# Mutating a minibinder against a halobacterial nucleotidyltransferase domain

The site on this nucleotidyltransferase domain-containing protein from Halobacteria poses a mixed chemical problem. Small nonpolar patches lie among charged side chains and exposed backbone, much of it in loops. A binder has to cover the nonpolar surface while leaving the polar groups with partners or access to water.

Target sequence: MRLSETNLRRLRDLCLEHYREEESNIRSIILYGGAAKNFVGDEHEPGDFDLNVFFSDQASISSTHGRPEIIGEYDDLEVEVMRNRVPDGMSVRQYVEAQDSKRWRRIREEPIVCIYPGIKRETWE

Starting binder, 70 residues: DDDDDEEESYYQQVLHQAWSVIKKLPGPEDFIEVVKSLADQGKITEKQLKRLIKVLLAAYEKELKKKKKQ

Computed backbone of the complex, before any changes:
């Protein structure tokens, strides 16, 4: 399957519905992993949909420290979210660059696609 | 697994605490000591501390430029 912008908008909408009570505090939603690679041109079929959601510091929601949250399914694949709280006054890119784990180093080195507030390749917000 | 989660949680706490103090400083003079003081309370490595200083300083300088343009 080759992912389209229509697919990305549906993933965005699923994510926004899940976090609707905090929607005003969402700064961006980022697709990463196999699905992001598929969208930008790789022939890899995704096994799931991996999202990083970046919230403002004012959100009531906690950052993910372990396993991703499964927020639903799209096209019979799980949609998994890592939640992130971004300090007030810091950009999402700066926040990502501050992260120092194996997971984050890989994510920074691989394709990403911003899907909220707009669809843009290789952009954190 | 659990140790990695706890270490990541602590790292996030240091990042957030340091930024909350640093963004209010009138200049960068005490920046390193603030970050170091917060980090000494926990289990972050010298490599992590160096990364925090680098990224937080870059964020601080960008914030200063925005204030000066206003």

All structures and binding effects here are model predictions, and experiments might show otherwise.

The binder starts with helix 1 running from target H65 to the target's P87–M90 loop, and helix 3 beside target E97, A98 and D100. Each round mutates the parent, meaning the best design so far.

## Round 1: Y11→A

With binder Y11→A, predicted affinity decreases. The parent's tyrosine hydrogen-bonds to the backbone of target A98 and lies against D100. Alanine has neither the hydroxyl nor the ring, which probably matters, although the mutant cannot be placed reliably enough to inspect. The parent stays.

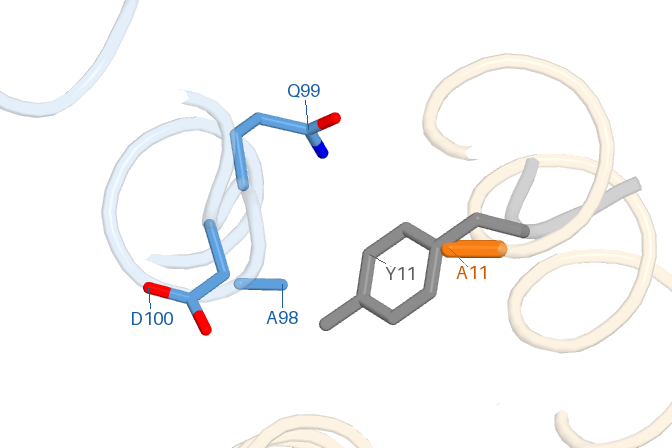
Y11→A near target A98, Q99 and D100, with the old side chain gray, the new one orange and target residues blue. These views use one predicted model apiece and draw its polar contacts as dashes; the text goes by what most predictions agree on, which may be fewer bonds.

## Round 2: Q12→H

Q12→H is expected to reduce affinity. Binder Q12 rests against target H65 and hydrogen-bonds to Y95 and Q99. Histidine can also form hydrogen bonds, but its rigid ring may not present them where the amide does. The mutant's placement is uncertain, and Q12 is retained.

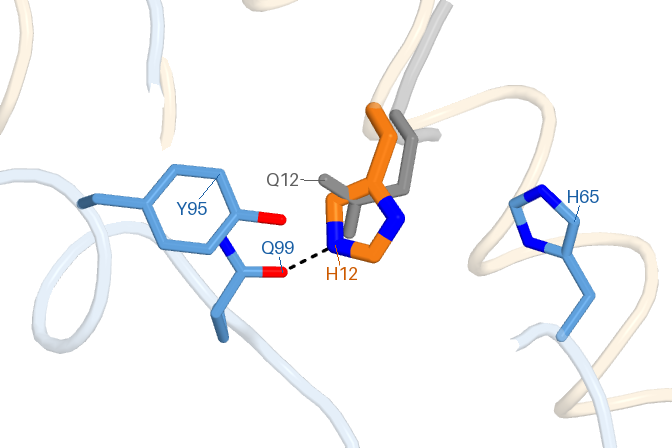
Q12→H with target H65, Y95 and Q99.

## Round 3: H16→R and V55→K

Together, H16→R and V55→K lower predicted affinity. Binder H16 hydrogen-bonds to the backbone of target R85 and touches R85 and P87, while binder V55 meets target E97 and A98. An arginine beside R85 could be repelled, and lysine replaces a compact nonpolar group with a flexible charged one. With no dependable model of the complex, either could be responsible. Both are dropped.

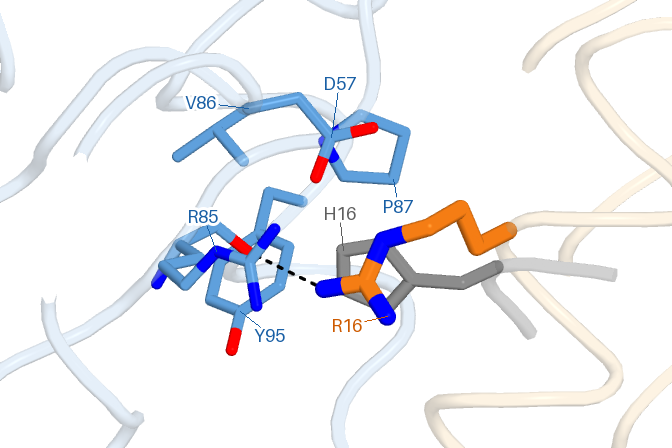
H16→R among target D57, R85, V86, P87 and Y95.

## Round 4: R51→F

Predicted affinity increases with R51→F. Binder R51 hydrogen-bonds to the backbone of target E97 and touches A98 and D100, but it also sits near the like charge of target R108. Phenylalanine gives up the hydrogen bond and lies along A98, Q99 and D100. Relief of repulsion and added nonpolar contact plausibly outweigh that loss.

Elsewhere, binder E8 reaches target H65, and binder K23 adds a hydrogen bond to the backbone of target D88. Binder H16, Q48 and V55 lose side-on contact with target R85, D100 and E97, respectively. This mutant becomes the parent.

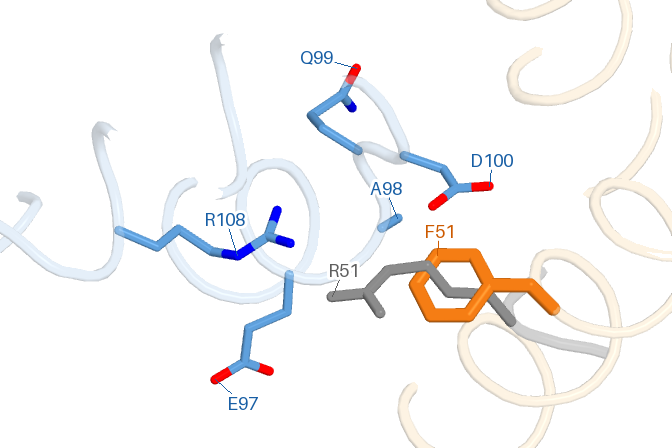
R51→F beside target E97, A98, Q99, D100 and R108.

## Round 5: D5→E and A58→I

The pair D5→E and A58→I is expected to enhance affinity. Binder D5 touches target H65, and the longer glutamate reaches G66 as well. Binder A58 has no persistent contact, whereas isoleucine covers target Q94, E97 and A98 and comes with a backbone hydrogen bond to Q94.

The whole binder also shifts. Its E8 trades target H65 for a salt bridge with R103, its L15 and H16 gain contact with target P87 and R85, and its Y11 lets go of target A98 and D100. The benefit cannot be assigned to one mutation, and both pass into the new parent.

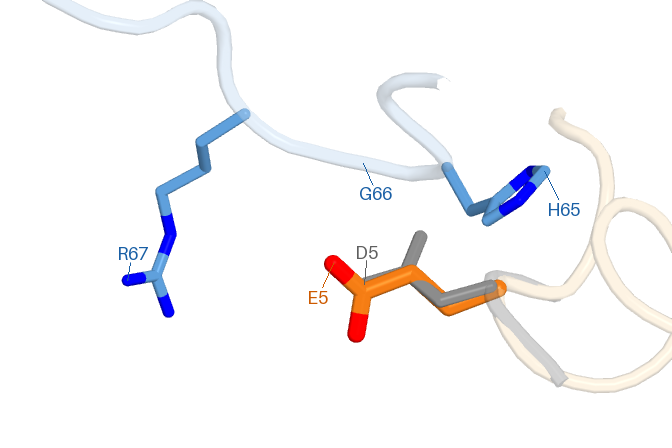
D5→E next to target H65, G66 and R67.

## Round 6: H16→L

H16→L brings a large decrease in predicted affinity. In this parent, binder H16 hydrogen-bonds to target D57 and the R85 backbone while touching R85 and P87. Leucine offers bulk but no side-chain hydrogen bonds, so this position seems to need polar groups. No trustworthy arrangement emerges for the mutant, which is discarded.

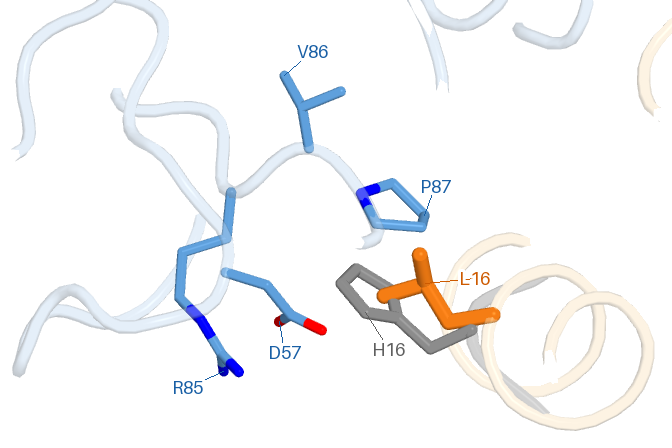
H16→L, laid onto the parent's pose, with target D57, R85, V86 and P87.

## Round 7: E5→Q, E8→L and Q12→F

Combining E5→Q, E8→L and Q12→F is expected to reduce affinity sharply. In the parent, binder E5 touches target H65 and G66, binder E8 pairs with target R103, and binder Q12 hydrogen-bonds to target Y95 and Q99. Leucine cannot form the salt bridge, nor phenylalanine those hydrogen bonds, while glutamine keeps glutamate's shape without its charge. The complex is poorly defined and the effects are inseparable. None is kept.

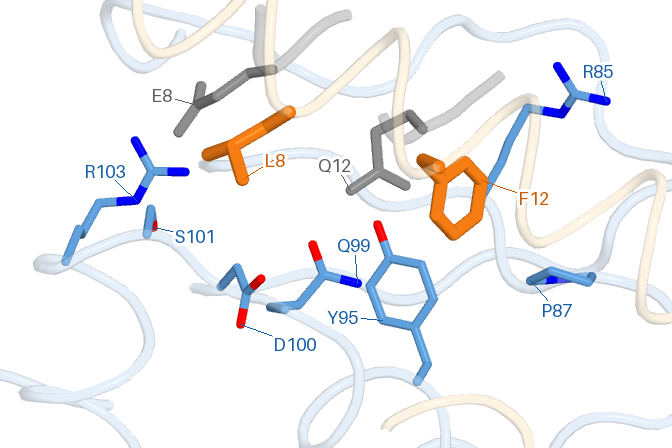
Q12→F and E8→L, laid onto the parent's pose, with target R85, P87, Y95, Q99, D100, S101 and R103.

## Round 8: D1→L

D1→L leaves predicted affinity essentially unchanged. The position is in the binder's N-terminal loop, where neither aspartate nor leucine makes lasting contact with the target. That probably explains why so different a side chain is tolerated. The parent stands.

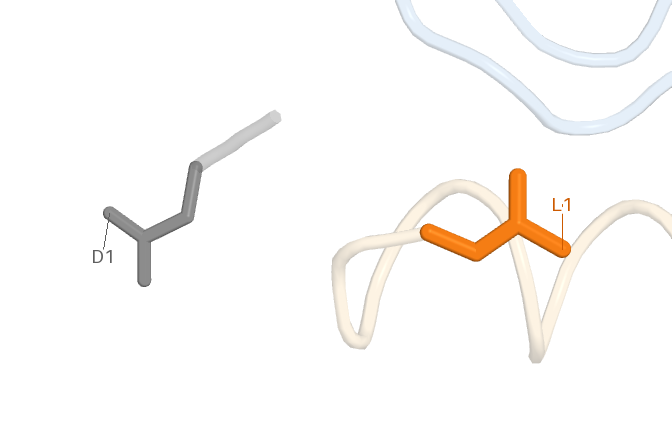
D1→L, with the parent laid onto the new pose and no target residue close enough to draw.

## Round 9: I58→T

Predicted affinity falls steeply with I58→T. Binder I58 covers target Q94, E97 and A98. Threonine is also branched, but it is shorter and carries a hydroxyl. The mutant has no well-defined placement, so the reason is inferred: this patch likely favors a larger nonpolar side chain, which also fits the gain when isoleucine replaced alanine alongside D5→E. I58 stays.

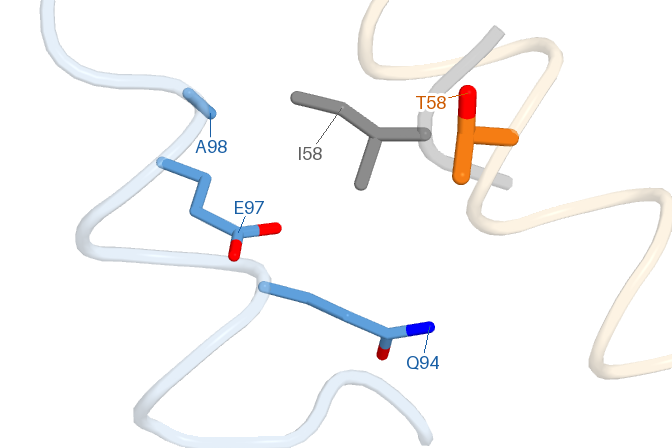
I58→T against target Q94, E97 and A98.

## Round 10: E5→L and H16→D

For E5→L with H16→D, the expected result is a large reduction in affinity. Leucine removes the binder's charge beside target H65 and G66. Aspartate replaces the histidine that bonds to target D57 and the R85 backbone, and may set one acid against another. Round 6 makes position 16 a reasonable suspect, but the uncertain complex does not separate the two. Neither goes forward.

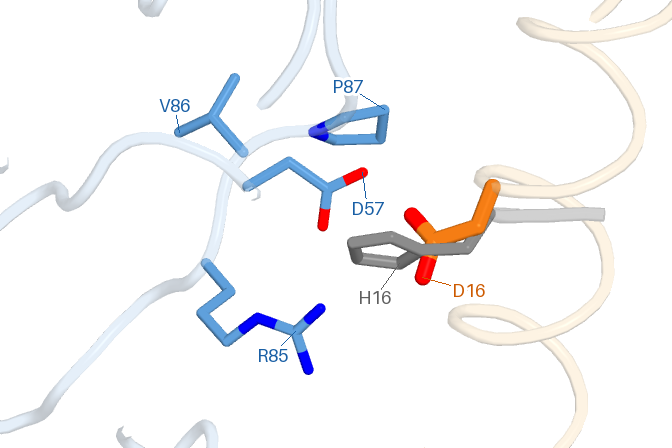
H16→D, laid onto the parent's pose, near target D57, R85, V86 and P87.

## Round 11: F51→Y

F51→Y decreases predicted affinity markedly. By now binder F51 only grazes target A98 and D100, and tyrosine adds just a hydroxyl. The mutant cannot be positioned with confidence, and the parent's light contacts do not explain so large an effect. F51 is retained.

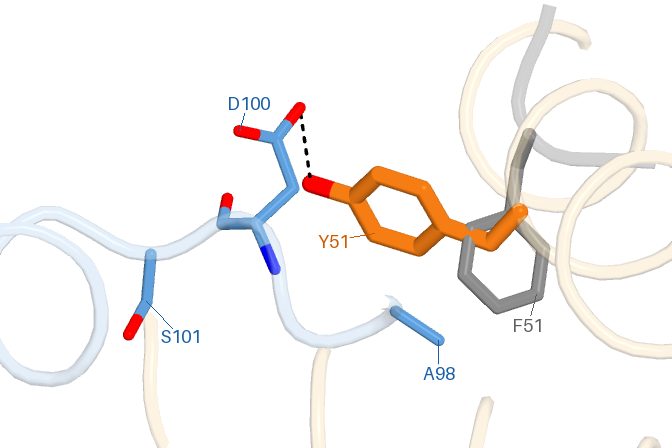
F51→Y near target A98, D100 and S101.

## Round 12: E8→F

A large loss of affinity is expected from E8→F. Binder E8 forms a salt bridge with target R103, which an uncharged ring cannot replace, and the mutant settles into no reliable arrangement. Losing the charge pair is a likely cause, consistent with round 7, though the ring's bulk may contribute. The parent is unchanged.

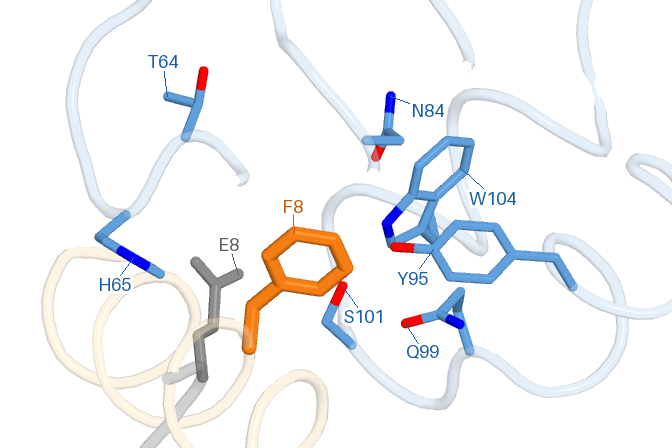
E8→F amid target T64, H65, N84, Y95, Q99, S101 and W104.

## Round 13: E5→W

With E5→W, predicted affinity holds about level. Tryptophan keeps glutamate's contacts with target H65 and G66 and also reaches R103, while binder Q12 loses touch with H65. Position 5 apparently does not require an acid, which points toward the other mutations in rounds 7 and 10 without proving the case. E5 remains in the parent.

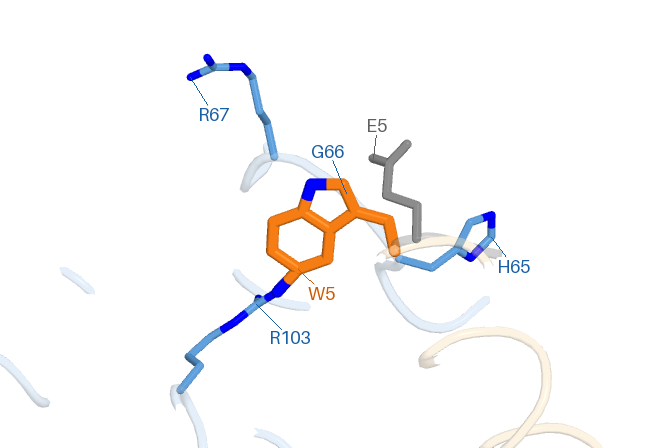
E5→W with target H65, G66, R67 and R103.

## Round 14: L15→N and H16→F

Introducing L15→N and H16→F decreases predicted affinity greatly. Binder L15 sits on a largely nonpolar patch made of target P87, M90, Y95 and A98, a poor setting for asparagine's amide. Phenylalanine keeps a ring at binder position 16 but cannot hydrogen-bond to target D57 or R85. Either mismatch could account for the loss, and the mutant's placement is unresolved. Both are set aside.

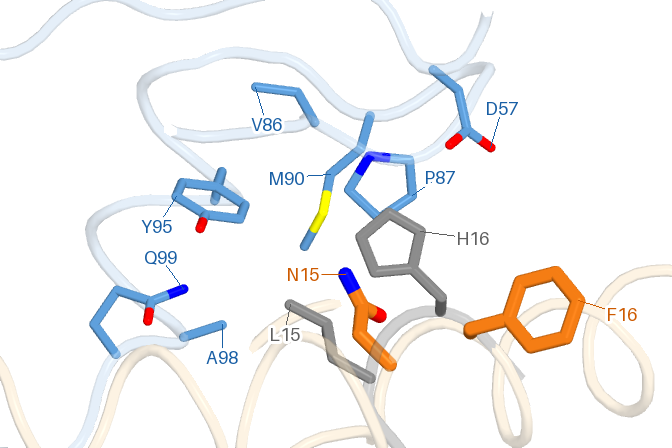
L15→N and H16→F, laid onto the parent's pose, with target D57, V86, P87, M90, Y95, A98 and Q99.

## Round 15: Q12→N

Q12→N is expected to enhance affinity greatly. One methylene shorter, binder N12 keeps the hydrogen bonds to target Y95 and Q99 and still touches H65. It no longer presses against Y95, and binder L15 loses contact with target P87.

No new contact accounts for the gain. A shorter amide may make the same bonds with less crowding or less loss of flexibility, which would fit the losses in the rounds that put rings here. This mutant takes over as the parent.

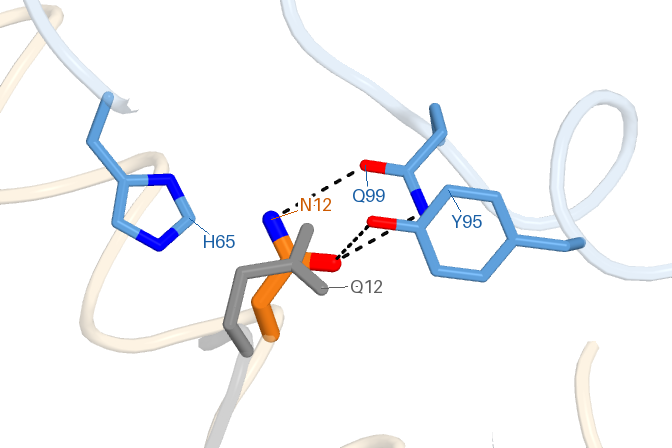
Q12→N with target H65, Y95 and Q99.

## Round 16: D4→E, S9→R and K62→D

Predicted affinity increases when D4→E, S9→R and K62→D are made together. Binder D4 has no regular partner, while glutamate just brushes target K102. Binder R9 touches target H65, as serine does. Position 62, on the binder's helix 3, stays clear of the target with either side chain. These small differences neither explain the gain nor single out a mutation. All three are carried forward.

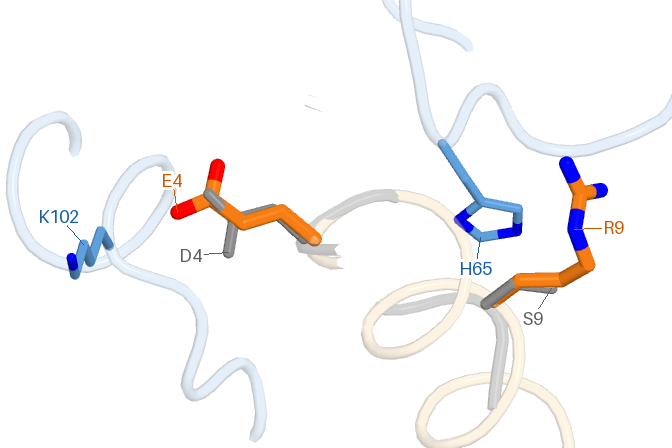
S9→R and D4→E near target H65 and K102.

## The final design

The round 16 mutant is the best overall, with a confidently modelled interface and a predicted affinity far above that of the start. It carries D4→E, D5→E, S9→R, Q12→N, R51→F, A58→I and K62→D.

Final sequence: DDDEEEEERYYNQVLHQAWSVIKKLPGPEDFIEVVKSLADQGKITEKQLKFLIKVLLIAYEDELKKKKKQ

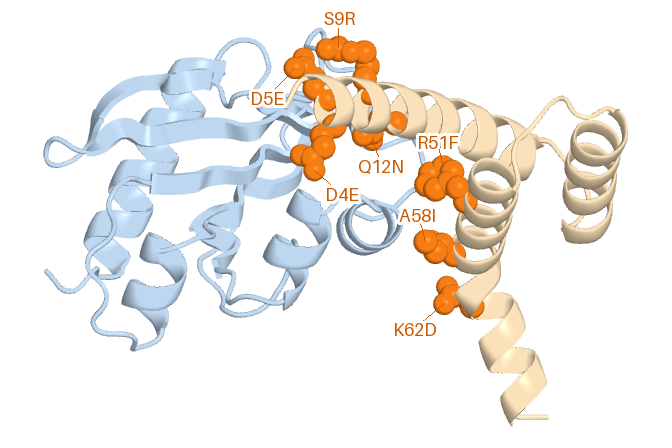
The whole final complex, with the target pale blue, the binder pale orange and side chains that differ from the start as orange spheres.

## What this target wants

On the binder's helix 1, the predictions favor an acid at position 8 for target R103 and S101, a short amide at 12 for target Y95 and Q99, and histidine at 16 for the target's R85 backbone and P87. Nonpolar L15 covers target M90, Y95 and A98. Binder W19 lies over the target's P87–M90 loop and binder K23 pairs with target D88, though neither is tested by mutation. Position 5, beside target H65 and G66, accepts glutamate or tryptophan.

On helix 3, they favor isoleucine at 58 against target Q94, E97 and A98. Phenylalanine is preferred to arginine or tyrosine at 51, even though it makes no steady contact in the final model. Binder K54 and E61, also untested, form salt bridges with target D100 and R93, although E61 lies near the like charge of target E97.

The predictions disfavor rings at binder positions 8 and 12, leucine at 16, a small polar side chain at 58, and probably a positive charge near target R108. Overall, they favor nonpolar side chains on the target's nonpolar patches, with polar groups of the right length for the partners around them.